# Nanobody mutations at the loop-rich surface of a PTS EIIB domain

A protein surface made largely of loops, with acidic, basic and nonpolar groups side by side, poses a problem of chemical matching. Polar groups give up water when a binder covers them, so they need new partners at the right distance and angle. Here the target is a PTS EIIB type-3 domain-containing protein from Lacticaseibacillus, and the binder is a 115-residue nanobody. All structures and effects on binding are predictions, obtained by scoring modelled interfaces, and none is measured.

Target sequence: MSKILLMCAGGMSTSILAKRMQQASKDLGREDVIVARPAADTRNRLLNEKPDVLLIGPQIRFMLSQIQSAAEGFDLPITVMPNHDYGTMNGEAIMALAIKLMTEPKNA

Starting nanobody: QVQLVESGGALVQPGGSLRLSCAASGFDFSESRPRWYRQAPGKEREWVAGMSRGSDDTSYEDSVKGRFTISRDDARNTVYLQMNSLKPEDTAVYYCNVYNNGTYWGQGTQVTVSS

Modelled complex:
């Protein structure tokens, strides 16, 4: 069971994506927890939520450096979701991305 | 104080098998994402395999998929790399790695695949 944190500019579209990712997790025989949050107060949110992977909405890609800085010290993979998969709310593709990131190293 | 100690490296013939171990102290592997890297002579250190925190999810570099298996034994606080069907291009120093408010490496263990 893993905790996947989604951060986007708005909550509504990300909440739909989180629901679809949760279904994809169940379809894979997993019990992952997917939580959608606004991209605010990142350091405190990471300390409280302790996610295994952090996925950033493409609309707030410009915040990536700020978010990575706030996550310093955590063994936490962080990436921006691909535009196509986010735009189509492809829960299966984004769930697969999350699983891959949870096992690979931080990008160098 | 975090310490990682690799062992199990040896000289082996092509097609052979080895199991590497990485014993940890000063932290708990169940709270980390353990990783194996390797560095061949004249090359950059490259990621080989990794595990998720607290689950059985694993991932591998393409050239080792199906041949190498990462695992852990939380009771012994140890991570393993089972290497099967070894090839000369697998020759390298193998390192285990964790991040816990800083990056920690073991000293490495030499694997040599040669006839």
């Amino acid at each position: 069971m893993s905790k996947i944190l989604l951060m986007c500019a708005g909550g509504m579209s990300t909440s739909i994506l989180a629901k679809r990712m949760q279904q994809a997790s169940k379809d894979l025989g997993r019990e992952d927890v997917i939580v959608a949050r606004p991209a605010a107060d990142t350091r405190n949110r990471l300390l409280n939520e302790k996610p295994d992977v952090l996925l950033i909405g493409p609309q707030i890609r410009f915040m990536l450096s700020q978010i990575q800085s706030a996550a310093e010290g955590f063994d936490l993979p962080i990436t921006v979701m691909p535009n196509h998969d986010y735009g189509t709310m492809n829960g299966e593709a984004i769930m697969a991305l999350a699983i891959k990131l949870m096992t690979e190293p931080k990008n160098a | 104080q975090v310490q990682l100690v690799e062992s199990g490296g040896a000289l082996v013939q092509p097609g052979g098998s080895l199991r590497l171990s990485c014993a940890a102290s000063g932290f708990d592997f169940s709270e980390s994402r353990p990783r194996w890297y390797r560095q061949a002579p004249g090359k950059e250190r490259e990621w080989v395999a990794g595990m998720s925190r607290g689950s059985d999810d694993t991932s591998y570099e393409d050239s080792v998929k199906g041949r190498f298996t990462i695992s852990r034994d939380d009771a012994r606080n140890t991570v393993y790399l089972q290497m099967n069907s070894l090839k000369p291009e697998d020759t390298a120093v193998y390192y285990c790695n964790v991040y816990n408010n800083g990056t920690y490496w073991g000293q490495g263990t030499q694997v040599t695949v040669s006839s």

Numbering is sequential along each chain, without an antibody scheme. In the starting model, binder R33 and R35 in CDR1 form salt bridges with target D75. In CDR2, R53 pairs with target D52, D57 pairs with target R30, and S52 rests on target M102. Framework W47 covers target E104 and P105, while CDR3 reaches target G73 to D75.

Mutations are always in the binder. Each mutant is built from and compared with the baseline, the best design up to that point.

## 1. Positions 50, 53, 58 and 59

The first mutant changes CDR2: G to S at position 50, R to H at 53, T to I at 58 and S to T at 59. It scores below the baseline and has no reliable pose. Binder R53 originally pairs with target D52 and hydrogen-bonds to the target K50 backbone, roles that a shorter, mostly neutral histidine may fill poorly. The other three positions border target T103, where added bulk could also matter.

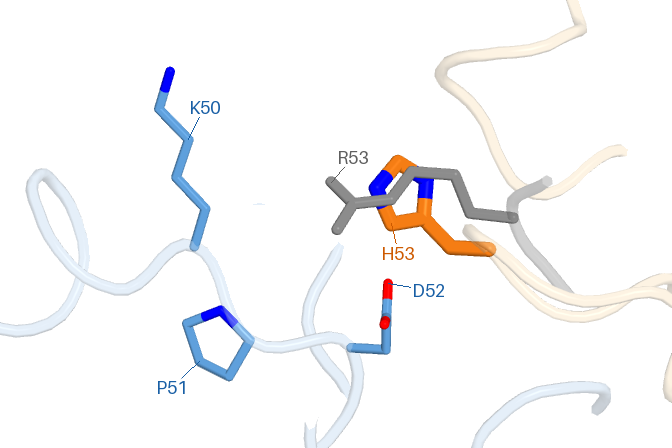
R to H at position 53 is overlaid on the earlier pose near target K50, P51 and D52, with the old side chain gray, the new one orange and the target blue. These views use one predicted model apiece and draw its polar contacts as dashes; some don't hold up in repeat predictions, and the text doesn't count them.

## 2. Positions 54, 99, 100 and 101

G to T at position 54 in CDR2 accompanies three CDR3 mutations: Y to N at 99, N to G at 100 and N to D at 101. This mutant scores above the baseline and replaces it.

Binder Y99 gives up its packing on target G73, F74 and D75, and positions 99 and 101 both lose hydrogen bonds to target G73. Binder R33 also stops packing on target D75. The new contacts are faint: T54 brushes target M1 and S2, N99 target D75, and G100 target D75 and K106. These do not explain the gain, but the original CDR3 contacts appear dispensable.

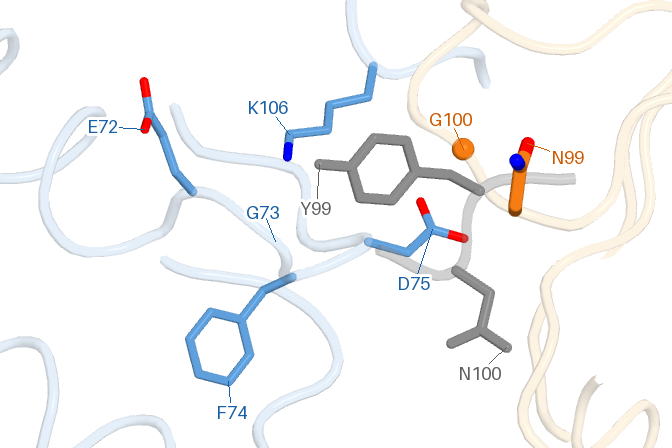
Y to N at position 99 and N to G at 100 are shown with target E72 to D75 and K106.

## 3. Positions 57, 58, 59 and 99

D to N at position 57, T to N at 58, S to D at 59 and N to R at 99 are together expected to hurt badly. No dependable arrangement emerges. Asparagine lacks the charge with which binder D57 pairs with target R30. Binder S59 hydrogen-bonds to target T103 in the baseline, and aspartate would bring a negative charge near target E104. Either mutation could contribute.

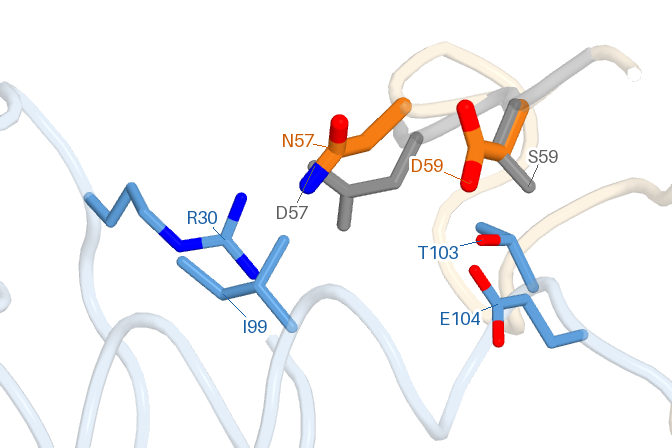
D to N at position 57 and S to D at 59 are overlaid on the earlier pose near target R30, T103 and E104.

## 4. Positions 50, 57, 59 and 100

With G to F at position 50, D to S at 57, S to K at 59 and G to R at 100, the mutant scores far below the baseline. Its placement is uncertain. The side chains that engage target R30 and T103 are again replaced, and large residues succeed two glycines lying close to the target. Lost polar pairing and crowding are both plausible causes.

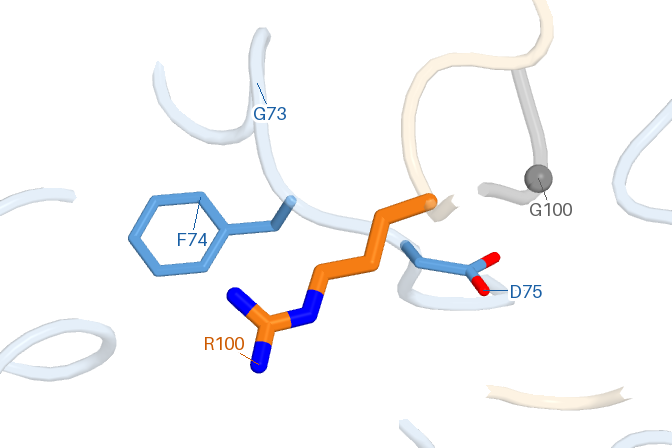
G to R at position 100 is overlaid on the earlier pose beside target G73, F74 and D75.

## 5. Positions 33, 59, 99 and 100

This mutant combines R to S at position 33, S to H at 59, N to K at 99 and G to D at 100. It is expected to hurt considerably, and yields no trustworthy pose. Binder R33 pairs with target D75, packs on P77 and hydrogen-bonds to the backbone of L101 and M102. Serine is too short to span these groups. Aspartate at 100 could also repel target D75, so the cause remains open.

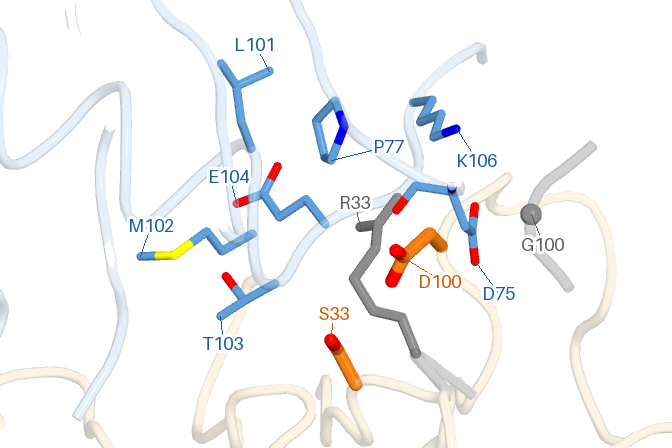
R to S at position 33 and G to D at 100 appear with target D75, P77, L101 to E104 and K106.

## 6. Positions 35, 54, 57 and 59

R to Y at position 35, T to I at 54, D to G at 57 and S to A at 59 give a mutant that scores far below the baseline. The model cannot place it with confidence. It lacks the charges that pair binder R35 with target D75 and binder D57 with target R30, as well as the hydroxyl that meets target T103. Their separate costs cannot be resolved.

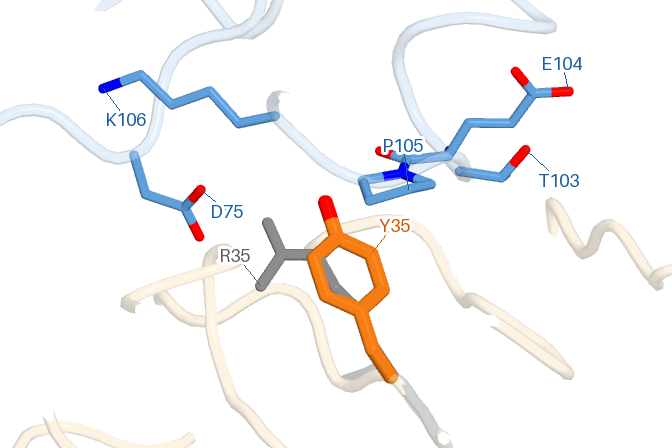
R to Y at position 35 is overlaid on the earlier pose near target D75 and T103 to K106.

## 7. Positions 28, 54, 99 and 100

The mutations are D to T at position 28, T to D at 54, N to F at 99 and G to S at 100. The combination is expected to hurt severely, leaving the pose unresolved. Binder D28 in CDR1 has no persistent contact and the others only graze the target, so lost contacts explain little. Aspartate at 54 might repel target D52, or removing G100 might reshape CDR3.

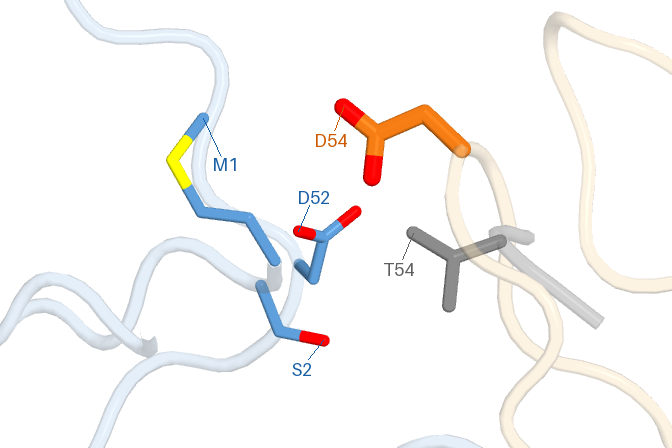
T to D at position 54 is shown beside target M1, S2 and D52.

## 8. Positions 50 and 57

G to P at position 50 and D to P at 57 leave the mutant scoring far below the baseline. No credible pose results. The carboxylate that pairs with target R30 is gone, and proline replaces a glycine beside target T103. Because proline restricts the backbone and lacks an amide hydrogen, CDR2 itself may be distorted.

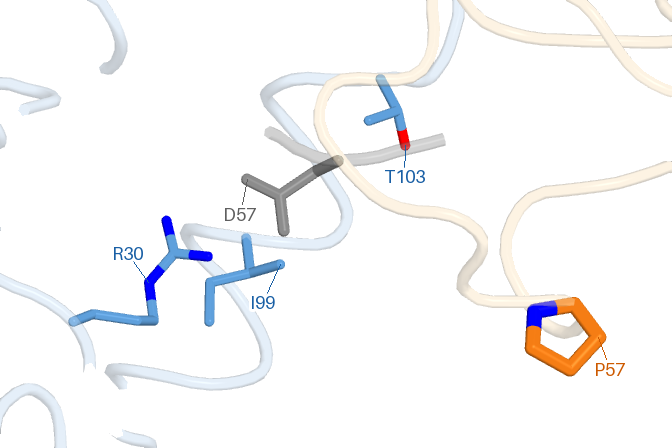
D to P at position 57 is overlaid on the earlier pose near target R30, I99 and T103.

## 9. Positions 54, 56, 58 and 100

A mutant with T to Y at position 54, D to E at 56, T to V at 58 and G to E at 100 scores far below the baseline. Its orientation is unsettled. The original residues make only glancing contacts, with target M1, S2, T103, D75 and K106. Extra bulk at 54 or an acid near target D75 could be responsible, though the contacts establish neither.

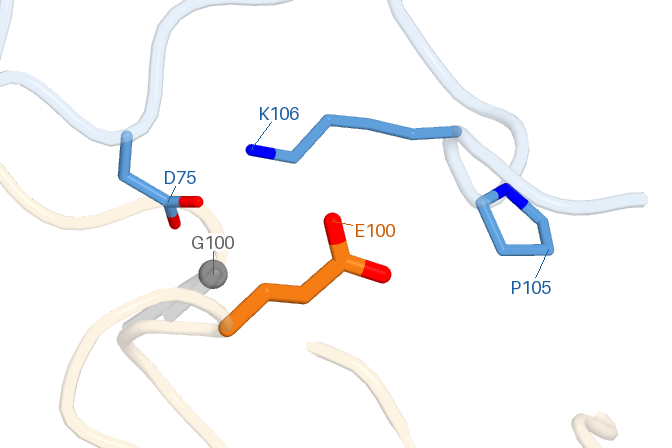
G to E at position 100 is shown with target D75, P105 and K106.

## 10. Position 56

D to R at position 56 in CDR2 is expected to help, and the mutant becomes the baseline. Whereas the aspartate only skims target M1, the arginine hydrogen-bonds to the backbone of target G29 and packs on target R30. Binder R53 also gains a hydrogen bond to the target M1 backbone.

Two positive charges now lie close together. Arginines can nevertheless pack against each other, and neighboring binder D57 may offset the repulsion. The longer reach appears to be worth that cost.

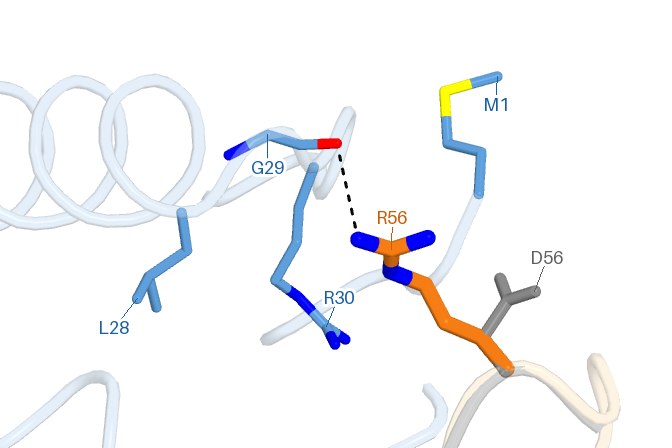
D to R at position 56 is shown with target M1, L28, G29 and R30.

## 11. Position 34

On its own, P to M at position 34 in CDR1 scores far below the baseline. The complex loses its well-defined pose, although the proline has no lasting target contact. Since it lies between binder R33 and R35, its rigid ring may help aim both arginines at target D75.

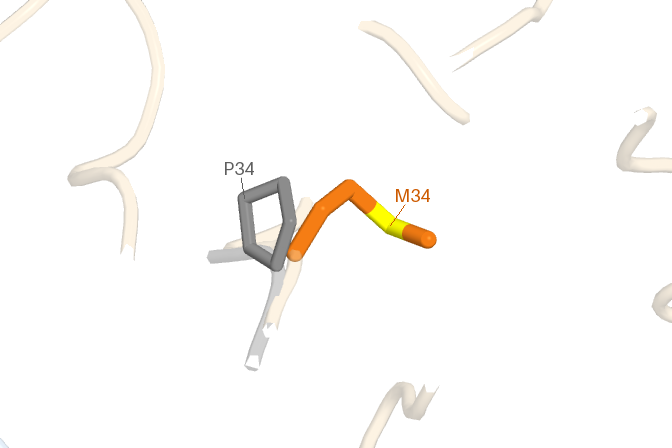
P to M at position 34 is shown with no target residue close enough to draw.

## 12. Position 59

S to A at position 59 in CDR2 is expected to hurt. The serine's hydrogen bond to target T103 gives way to light contact with target T103 and E104, and binder R33 loses a hydrogen bond to the target E104 backbone. As only a hydroxyl is removed, that group probably helps hold this target segment in register.

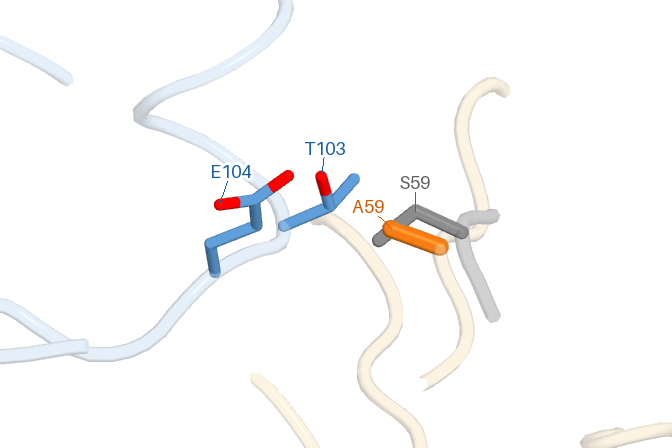
S to A at position 59 is shown beside target T103 and E104.

## 13. Positions 29 and 103

F to V at position 29 in CDR1, paired with T to P at binder position 103 in CDR3, scores above the baseline. Both are carried forward. Neither position touches the target consistently before or after, so contacts offer no explanation. An indirect effect on loop shape is possible, but cannot be assigned to either mutation.

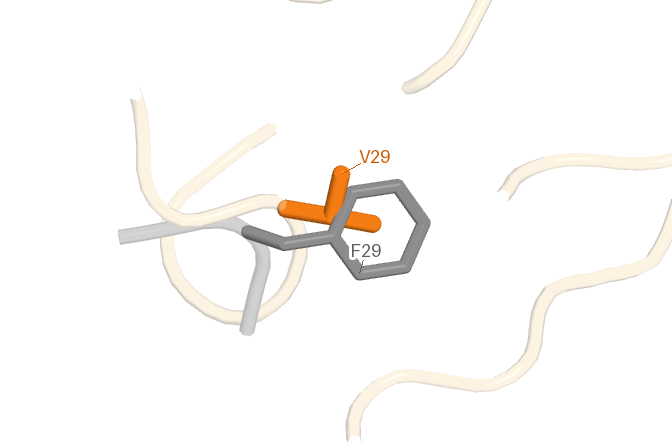
F to V at position 29 is shown with no target residue within drawing range.

## 14. Position 100

The mutant with G to T at position 100 in CDR3 scores below the baseline. Glycine lightly touches target D75 and K106, whereas threonine brushes target G73, F74 and D75. Binder W47 gains packing on target E104, but binder R33 loses its hydrogen bond to the target M102 backbone. The branched side chain may shift the binder enough to disturb that polar network.

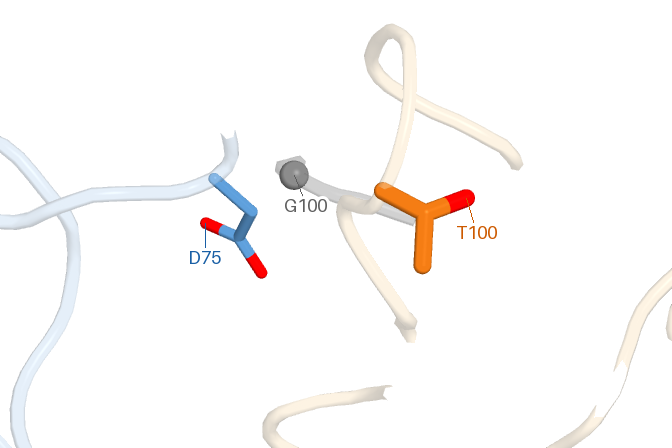
G to T at position 100 is shown near target D75, with the old binder overlaid on the new pose.

## 15. Positions 33 and 56

R to T at position 33, together with R to D at 56, is expected to hurt greatly. No convincing pose remains. Threonine cannot reproduce the reach of binder R33, which now meets the backbone of target D75, M102 and E104, pairs with D75 and packs on P77. The reversion at 56 removes the arginine that meets target G29 and R30. Earlier baselines tolerate D56, making position 33 the likelier main cause.

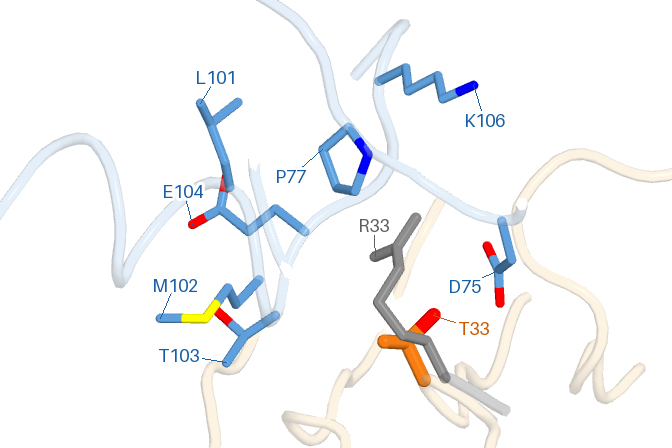
R to T at position 33 is shown with target D75, P77, L101 to E104 and K106.

## 16. Positions 33, 52, 54 and 101

Combining R to M at position 33, S to H at 52, T to V at 54 and D to N at 101 gives a score far below the baseline. The binding mode becomes indeterminate. Methionine keeps much of arginine's length but offers neither a charge for target D75 nor side-chain hydrogen-bond donors. Histidine may also crowd target M102, where binder S52 packs. Positions 54 and 101 have only marginal contacts to lose.

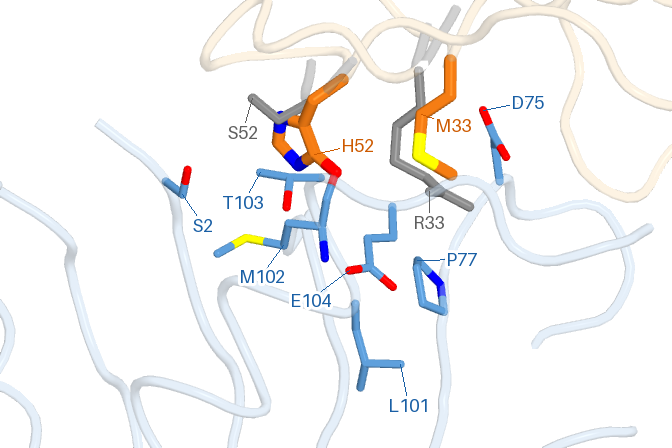
R to M at position 33 and S to H at 52 appear with target S2, D75, P77 and L101 to E104.

## 17. Positions 35, 50, 53 and 58

R to P at position 35, G to S at 50, R to Y at 53 and T to I at 58 are jointly expected to hurt substantially. The pose is again unreliable. Binder R35 and R53 supply salt bridges to target D75 and D52, respectively, which neither replacement can form. The mutations beside target T103 repeat those of mutant 1 and may also contribute.

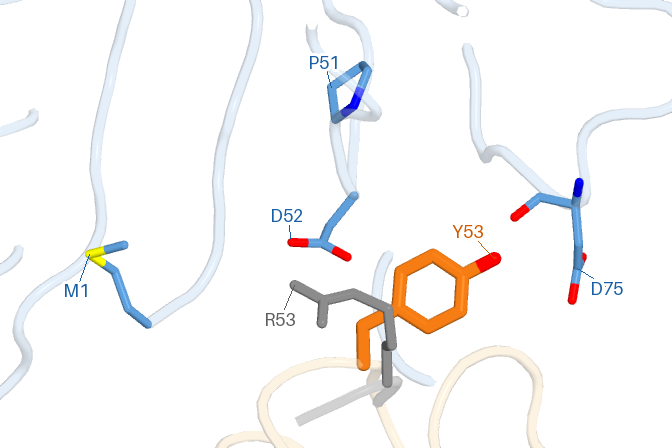
R to Y at position 53 is overlaid on the earlier pose near target M1, P51, D52 and D75.

## The resulting design and the target's preferences

The best design is mutant 13, which also carries the mutations of mutants 2 and 10. It scores far above the starting nanobody, with a moderately confident predicted interface.

Final sequence: QVQLVESGGALVQPGGSLRLSCAASGFDVSESRPRWYRQAPGKEREWVAGMSRTSRDTSYEDSVKGRFTISRDDARNTVYLQMNSLKPEDTAVYYCNVNGDGPYWGQGTQVTVSS

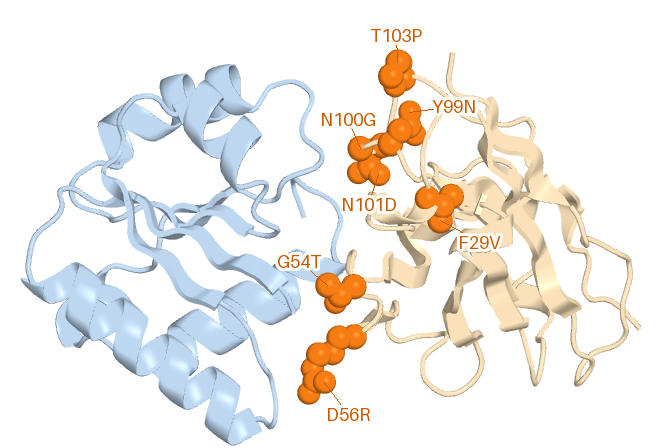
The final complex shows the target in pale blue, the binder in pale orange and side chains that differ from the start as orange spheres.

The predictions favor an interface carried mainly by CDR1 and CDR2. Arginines at binder positions 33 and 35 meet target D75, with R33 also bonding to the backbone around M102 and E104. R53 pairs with target D52, and D57 with target R30. Every mutant replacing one of these scores lower, though always alongside other mutations. Binder S52 and W47 provide packing on target M102 and P105.

Single mutations give the firmest guidance. They favor arginine over aspartate at binder position 56, reaching target G29 and R30, and serine's hydroxyl at 59 for target T103. They also favor proline at 34 and glycine at 100, probably for loop shape and fit. The predictions argue against neutralizing the salt bridges and, more tentatively, against adding bulk beside target T103 or treating a residue as free to change because it makes little contact.